# Changing a nanobody against superoxide reductase

An asparagine lies on a loop of bacterial superoxide reductase, with a tryptophan, a leucine, an isoleucine and a phenylalanine from our nanobody gathered around it. Every structure and binding verdict here is computed, and none is measured.

The target: MPDRRTFLKSSFAAAAAALMGTGSAEAADSSLLGSVVYTAEHPGKWTQKEGSHAPVITVEGNTVKVQTNHPMTEKHFVVRHTLVLADGVVQGSRTFNAGDPEAVSTYELPEGYTGVVIATSFCNLHDLWLTETRI

The starting nanobody: QVQLVETGGGSVQAGDSLTLSCAASERIDSFYRLGWYRQVPGKEREPVAALWAEAPGPNYADSVEGRFTISRDNAKNTMYLRMSSLKPEDTAVYYCAALRIPNPYSFKEYWGQGTQVTVSS

Here is the predicted structure of the unmutated complex.
């Protein structure tokens, strides 16, 4: 299985078990990432939309800023951000109004937190995007 | 190095109008997002208005909708904020900002030095 495509580390820590047959694992990988949930690395049908849809995470001290560089109109906008930590713990979320000037949200981490940080960004027309970093 | 320079600030009375200008050192149509922000001392900088390369129209903060208009003139390489029906609450330092998305993993923001707007009762 030398060239198996990997899910995003934190949100898909599925075991890469030693496989006697690879068909199931390959199908599972392709059925979610790049087809249901999108990233800059796996935009699927949304190629060329990565820069305007994948959220950008900035960490400064204990503060995390999530920014999606996307227009905000009644028919096409970023609906919601969620910040997710290790073990699927939701640290916070922000729901936007279509007319908001920007899709930016800010969160405080638990004191001393290290580990995965996942930002999700949901666009009403171009689906759910996520970005992962590790602190 | 992208440079943005605001002009047009000043002191006015409530109800007056002002137009701010933001001259860019590079083509203004090369940015993905153009915007105006403002900051009252002791408070965080807040967005006021934005213009997007791929959107049909601008966005405005609720507090200025109907009173302020963002626009641009590509030939003059300048962005504007026309402010009408000014209120004392509009008193702030106003900054223009521009954004590029050089790749899907990041963005680059450029900021002007700011221009003071003071609105007296």
């Amino acid at each position: 299985m030398p060239d198996r495509r990997t899910f995003l580390k934190s949100s898909f820590a599925a075991a890469a078990a030693a496989l006697m047959g690879t068909g199931s694992a390959e199908a599972a990988d392709s059925s979610l990432l790049g087809s249901v949930v999108y990233t800059a690395e796996h935009p699927g049908k949304w190629t060329q939309k990565e820069g305007s849809h994948a959220p950008v995470i900035t960490v400064e001290g204990n503060t995390v800023k999530v920014q999606t560089n996307h227009p905000m109109t009644e028919k096409h906008f970023v609906v919601r951000h969620t910040l997710v930590l290790a073990d699927g713990v939701v640290q916070g979320s922000r729901t936007f109004n279509a007319g908001d000037p920007e899709a930016v949200s800010t969160y405080e981490l638990p004191e001393g937190y290290t580990g995965v940080v996942i930002a999700t960004s949901f666009c009403n027309l171009h689906d759910l995007w996520l970005t992962e970093t590790r602190i | 190095q992208v440079q943005l320079v605001e002009t047009g600030g000043g002191s006015v009375q409530a109800g007056d109008s002002l137009t701010l200008s933001c001259a860019a050192s590079e083509r203004i149509d090369s940015f993905y997002r153009l915007g105006w922000y403002r900051q009252v001392p002791g408070k965080e900088r807040e967005p006021v208005a934005a213009l997007w390369a791929e959107a049909p129209g601008p966005n405005y903060a609720d507090s200025v909708e109907g009173r302020f208009t963002i626009s641009r003139d590509n030939a003059k390489n300048t962005m504007y904020l026309r402010m009408s029906s000014l209120k004392p609450e509009d008193t702030a330092v106003y900054y223009c900002a521009a954004l590029r998305i050089p790749n899907p993993y990041s963005f680059k923001e450029y900021w002007g030095q700011g221009t003071q707007v003071t609105v007296s009762s």

That asparagine is the target's Asn69. Numbering is sequential along each chain, without antibody conventions. Each step changes the nanobody, beginning from the running best, and is judged against it.

## Tyrosine 32 to phenylalanine, tryptophan 52 to leucine, isoleucine 101 to asparagine

Tyr32 in CDR1 grazes the target's Ser52, Asn69 and Pro71. Trp52 in CDR2 covers target residues Asn69 through Pro71, and Ile101 in CDR3 meets target Gly51 and Asn69. Can you tell me whether predicted binding gets better or worse?

Far worse, with no reliable pose. Losing the broad tryptophan ring may matter, but the three changes cannot be separated.

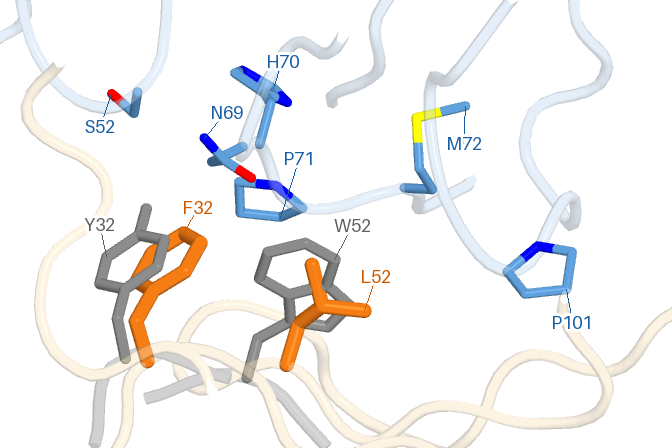
Tryptophan 52 to leucine and tyrosine 32 to phenylalanine, with old side chains gray, new ones orange and target residues, including Asn69 and Pro71, blue. Here and below, any dashes link polar atoms that lie close in one sampled model; the description keeps to bonds found in a majority of the models.

## Asparagine 59 to phenylalanine, phenylalanine 107 to leucine

Asn59 in CDR2 hydrogen-bonds to the target's Met72 backbone and touches its Pro101. Phe107 in CDR3 rests on target Val56, Gln67 and Asn69. After these changes, how well does the nanobody bind?

Much less well, the prediction says, and its placement is uncertain. Phenylalanine cannot supply that hydrogen bond, and leucine covers less surface; either could be responsible.

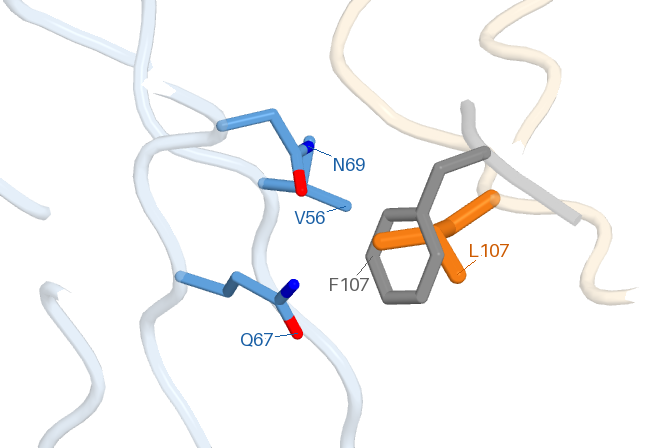
Phenylalanine 107 to leucine, beside target Val56, Gln67 and Asn69.

## Leucine 99 to valine, serine 106 to asparagine, glutamate 109 to proline

In CDR3, Leu99 leans on the target's Asn69, while Ser106 and Glu109 skim its Val56 and Gln67 respectively. Might this variant be expected to bind more poorly?

No; predicted binding is similar, and we keep the start. Val99 only brushes target Asn69 and Ile101 loses its packing, but Tyr32 gains a hydrogen bond to that asparagine's backbone, perhaps compensating.

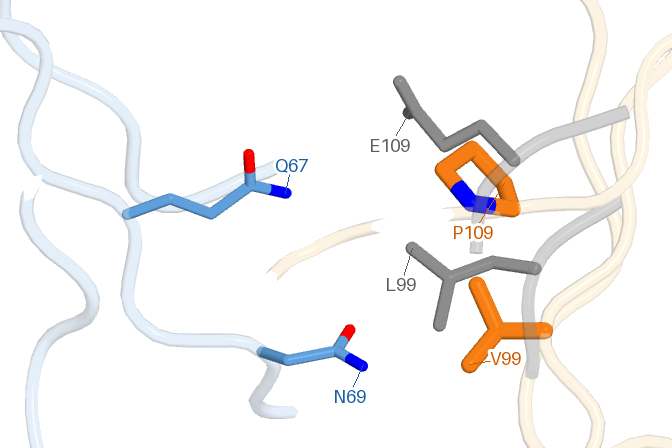
Leucine 99 to valine and glutamate 109 to proline, near target Gln67 and Asn69.

## Alanine 55 to valine, serine 106 to glycine

Ala55 in CDR2 sits against the target's Pro71, and Ser106 lightly touches its Val56. Is predicted binding now better or worse?

Better, and this becomes the running best. Val55 reaches target Thr73 as well as Pro71, and Tyr32 bonds to the target's Asn69 backbone. Extra packing or a more flexible CDR3 could explain the gain.

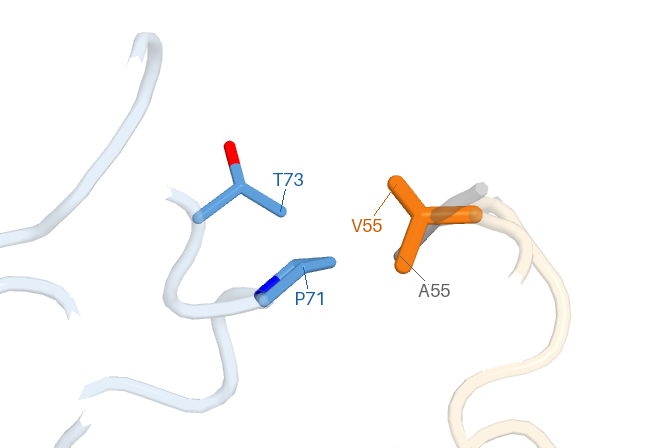
Alanine 55 to valine, beside target Pro71 and Thr73.

## Leucine 99 to histidine

Leu99 lies against the target's Asn69. With this change alone, how well does the nanobody bind?

Far less well, by prediction, and no convincing pose emerges. Since valine was tolerated, this spot probably suits an aliphatic side chain better than a polar ring.

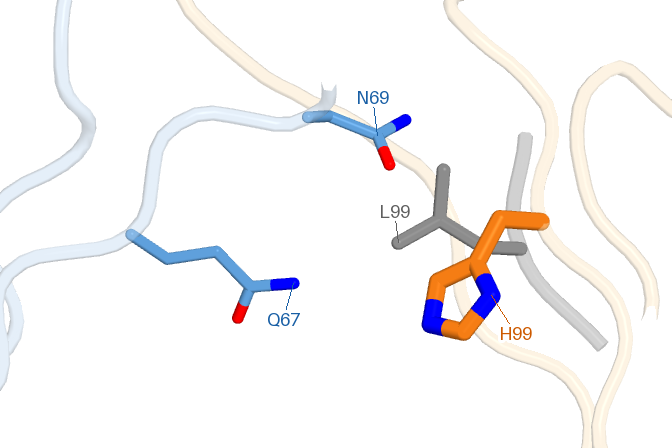
Leucine 99 to histidine, near target Gln67 and Asn69.

## Valine 55 to alanine, isoleucine 101 to proline, glycine 106 to threonine

Val55 contacts the target's Pro71 and Thr73, Ile101 its Gly51 and Asn69, and Gly106 just reaches its Val56. Might we expect poorer binding?

Yes, poorer binding is expected. Ala55 keeps only a faint touch, and Pro101 and Thr106 make no lasting contact, though Asn59 gains a bond to the target's Gly99 backbone. Proline and threonine may restrict CDR3's shape.

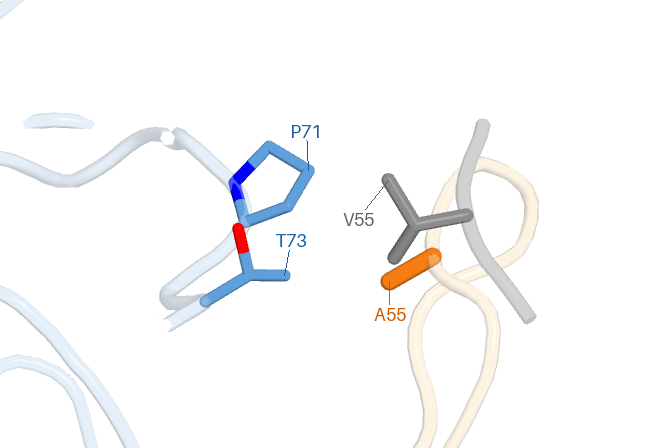
Valine 55 to alanine, beside target Pro71 and Thr73.

## Leucine 99 to aspartate, tyrosine 105 to leucine

Leu99 meets the target's Asn69, and Tyr105 in CDR3 lies across its Ala40 and Glu41. Which way does predicted binding move?

Sharply down, leaving no trustworthy pose. A charge at 99 would fit the apparent dislike of polarity there, although the lost tyrosine may contribute.

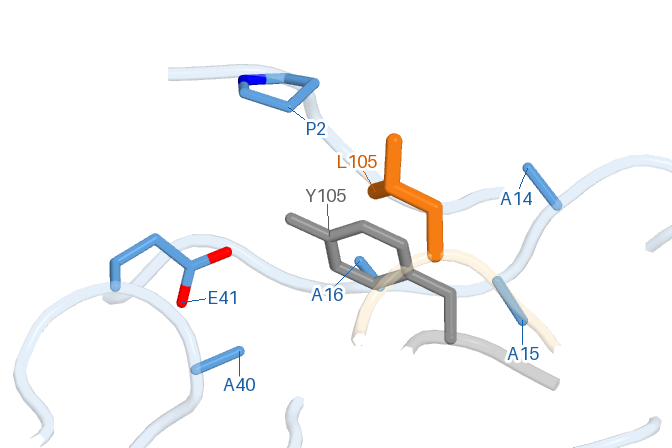
Tyrosine 105 to leucine, with target residues including Ala40 and Glu41.

## Tryptophan 52 to methionine, valine 55 to leucine

Trp52 spans the target's Asn69, His70 and Pro71, while Val55 touches its Pro71 and Thr73. How well does this variant bind?

Much less well in the model, which cannot place it confidently. Flexible methionine may be a poor substitute for a flat ring, or leucine may crowd the loop.

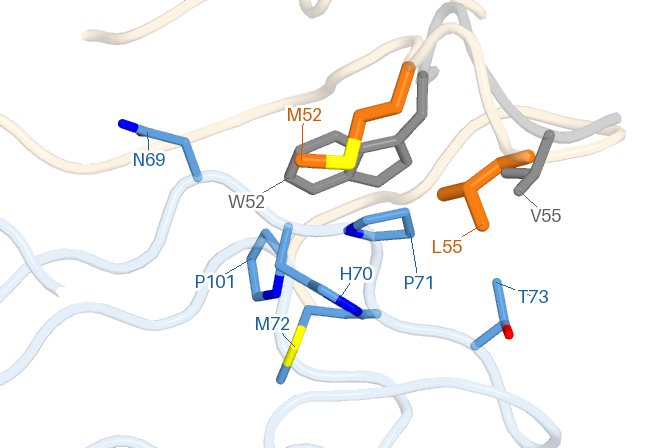
Tryptophan 52 to methionine and valine 55 to leucine, along target Asn69 through Thr73.

## Tryptophan 52 to isoleucine, proline 104 to methionine

Trp52 covers that same target loop, and Pro104 in CDR3 rests on the target's helical Glu50. Might binding be expected to suffer?

Yes, severely, and the pose is unresolved. Greasiness alone may be insufficient at 52, but removing proline could also loosen CDR3.

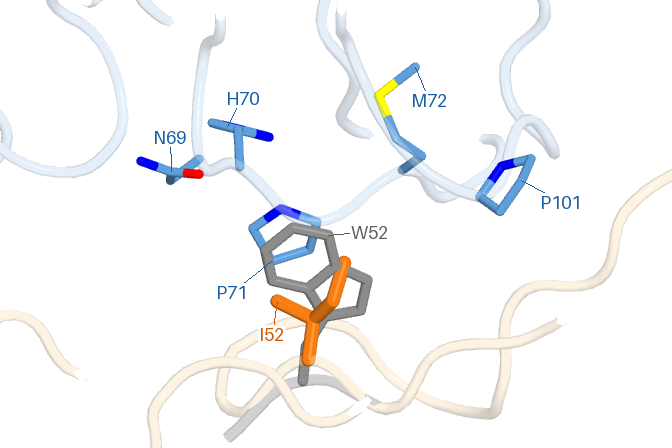
Tryptophan 52 to isoleucine, laid onto the earlier pose beside target Asn69, His70 and Pro71.

## Tyrosine 32 to phenylalanine, asparagine 59 to tyrosine, isoleucine 101 to leucine

Tyr32 and Asn59 bond to the target backbone at Asn69 and Met72 respectively, and Ile101 touches target Gly51 and Asn69. Can you tell me whether predicted binding rises or falls?

It falls steeply. All three new residues still touch the target, but both hydrogen bonds vanish, along with Arg33's bond to the target's Pro101 backbone. Packing apparently cannot replace these polar contacts.

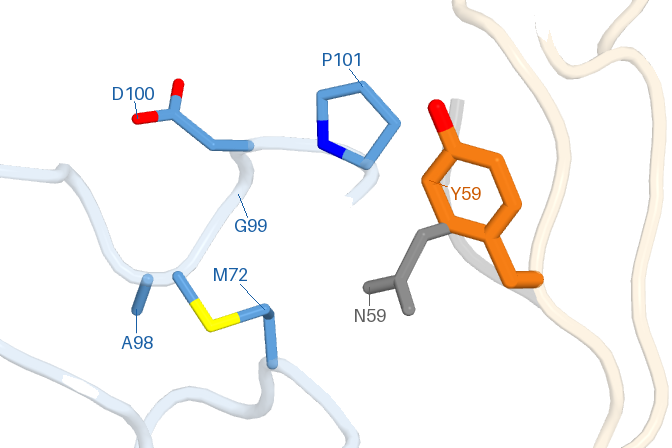
Asparagine 59 to tyrosine, near target Met72, Asp100 and Pro101.

## Arginine 33 to tyrosine, tryptophan 52 to arginine, proline 104 to arginine

Arg33 in CDR1 forms a salt bridge with the target's Glu102 and bonds to its Pro101 backbone. Trp52 covers the target's Asn69 loop, and Pro104 meets its Glu50. How well does the nanobody bind afterward?

Far less well, we predict, with no dependable pose. Arginines elsewhere seem unable to make up for losing the salt bridge, ring and proline together.

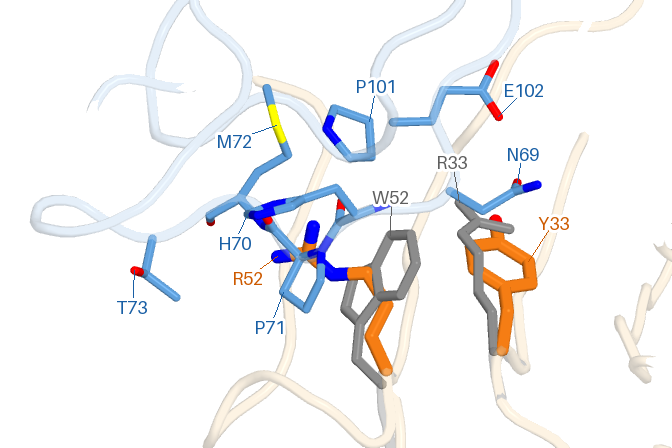
Tryptophan 52 to arginine and arginine 33 to tyrosine, laid onto the earlier pose near target Pro71, Pro101 and Glu102.

## Tyrosine 32 to aspartate, arginine 33 to glutamine, tyrosine 105 to threonine

Tyr32 holds the target's Asn69, Arg33 its Pro101 and Glu102, and Tyr105 its Ala40 and Glu41. Might this variant bind more poorly?

Yes, much poorer binding is expected, and no pose is credible. Two rings disappear and CDR1 shifts toward negative charge, which probably suits the target's Glu102 badly.

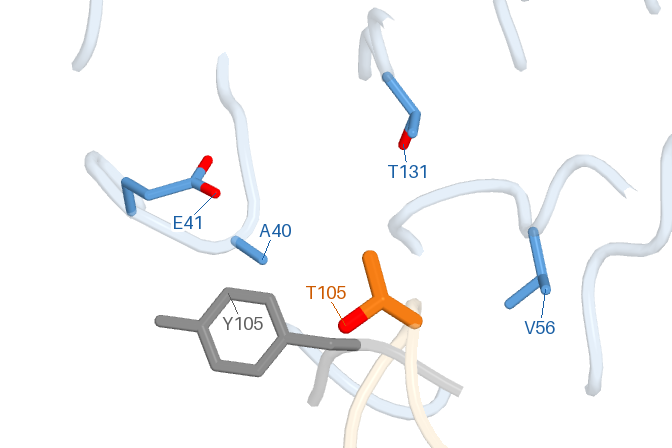
Tyrosine 105 to threonine, laid onto the earlier pose near target Ala40 and Glu41.

## Tyrosine 32 to histidine

Tyr32 presses against the target's Asn69 and bonds to its backbone. Does histidine leave predicted binding better or worse?

Worse. His32 makes no stable contact, and Tyr105 lets go of target Glu41. The shorter side chain probably cannot reach where tyrosine's hydroxyl does.

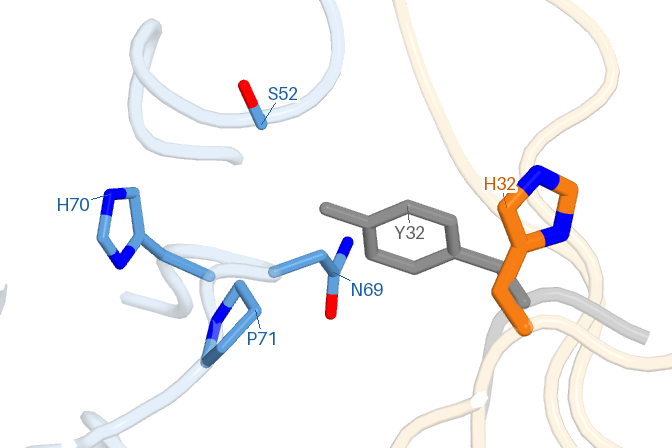
Tyrosine 32 to histidine, near target Ser52, Asn69 and Pro71.

## Alanine 50 to asparagine, tyrosine 105 to isoleucine, glutamate 109 to asparagine

Ala50 in CDR2 brushes the target's Pro101, Tyr105 covers its Ala40 and Glu41, and Glu109 skims its Gln67. How well does this version bind?

Much less well, as modelled. Asn50 bonds to the target's Pro101 backbone, but Arg33 loses its own bond there, Ile105 disengages, and Tyr32 releases target Asn69. The new bond seemingly costs more than it brings, or the lost ring does the damage.

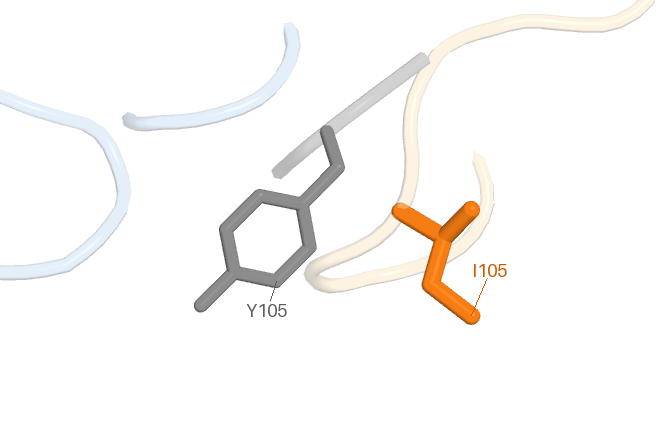
Tyrosine 105 to isoleucine, with the old binder laid onto the new pose and no target residue drawn.

## Isoleucine 101 to alanine

Ile101 sits against the target's Gly51 and Asn69. Might trimming it be expected to weaken binding?

No; binding is predicted to improve, and we carry this forward. Ala101 makes no consistent contact, but the nanobody's Pro102 now packs against target Gly51, Pro104 against target Ala40, and Ala50 against target Pro101. Removing bulk may let the neighbors settle closer.

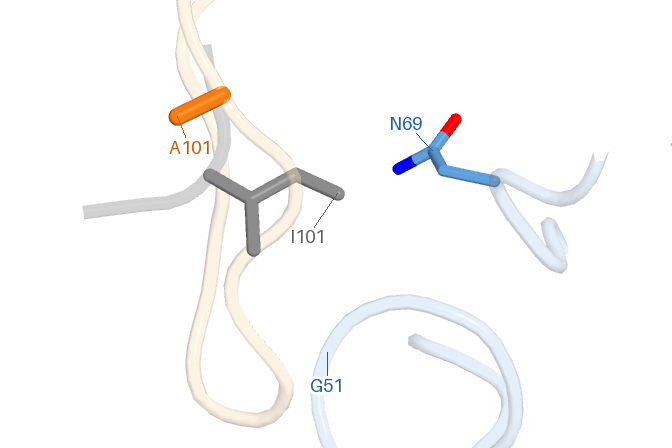
Isoleucine 101 to alanine, near target Gly51 and Asn69.

## Valine 55 to alanine, arginine 100 to glutamate, lysine 108 to threonine

Val55 touches the target's Pro71 and Thr73; Arg100 and Lys108 in CDR3 have no regular contact. Can you tell me whether predicted binding gets better or worse?

Better, and all three changes stay. Ala55 touches only lightly, and Glu100 and Thr108 remain out of contact. Trp52 takes over Arg33's bond to the target's Pro101 backbone and reaches its Glu102, while Asn59 bonds to its Ala98 backbone. The changed residues' own contacts do not explain the gain.

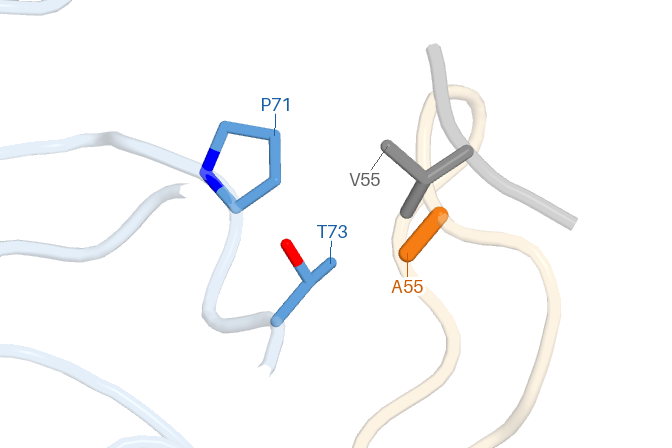
Valine 55 to alanine, beside target Pro71 and Thr73.

## What this target asks of a binder

That last design is the overall best, with a confidently modelled interface and far better predicted binding than the start. It differs by Glu100, Ala101, Gly106 and Thr108.

Its sequence: QVQLVETGGGSVQAGDSLTLSCAASERIDSFYRLGWYRQVPGKEREPVAALWAEAPGPNYADSVEGRFTISRDNAKNTMYLRMSSLKPEDTAVYYCAALEAPNPYGFTEYWGQGTQVTVSS

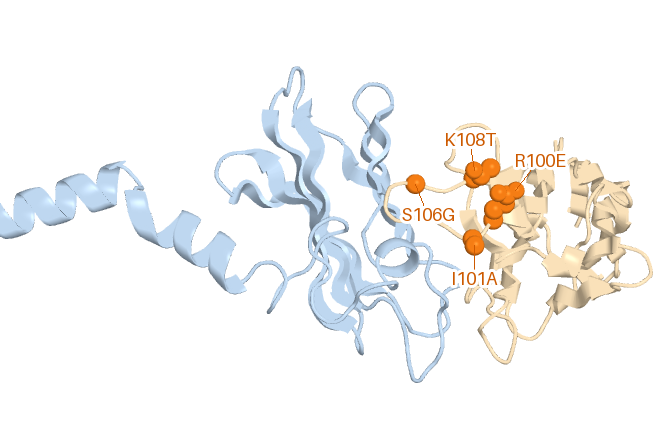
The final complex, target pale blue and nanobody pale orange, with side chains that differ from the start as orange spheres.

The predictions favor surrounding the target's Asn69 with tyrosine at binder position 32, an aliphatic residue at 99 and phenylalanine at 107. Position 101 does better small, alongside the proline at 102. Single changes support the preferences at 32, 99 and 101; the rest come from combined changes and modelled contacts.

Tryptophan at 52 and asparagine at 59 link the target's Pro71 and Pro101 loops, supplying a broad ring and hydrogen bonds to the backbone. Arg33 and framework Tyr37 hold the target's Glu102, with framework Pro47 packed nearby. The binder's Pro104 and Tyr105 cover target Glu50 and Ala40, and either alanine or valine can serve at 55.

The predictions argue against polar side chains at 99, giving up the aromatic residues, and trading the polar contacts of 32, 33 and 59 for packing alone.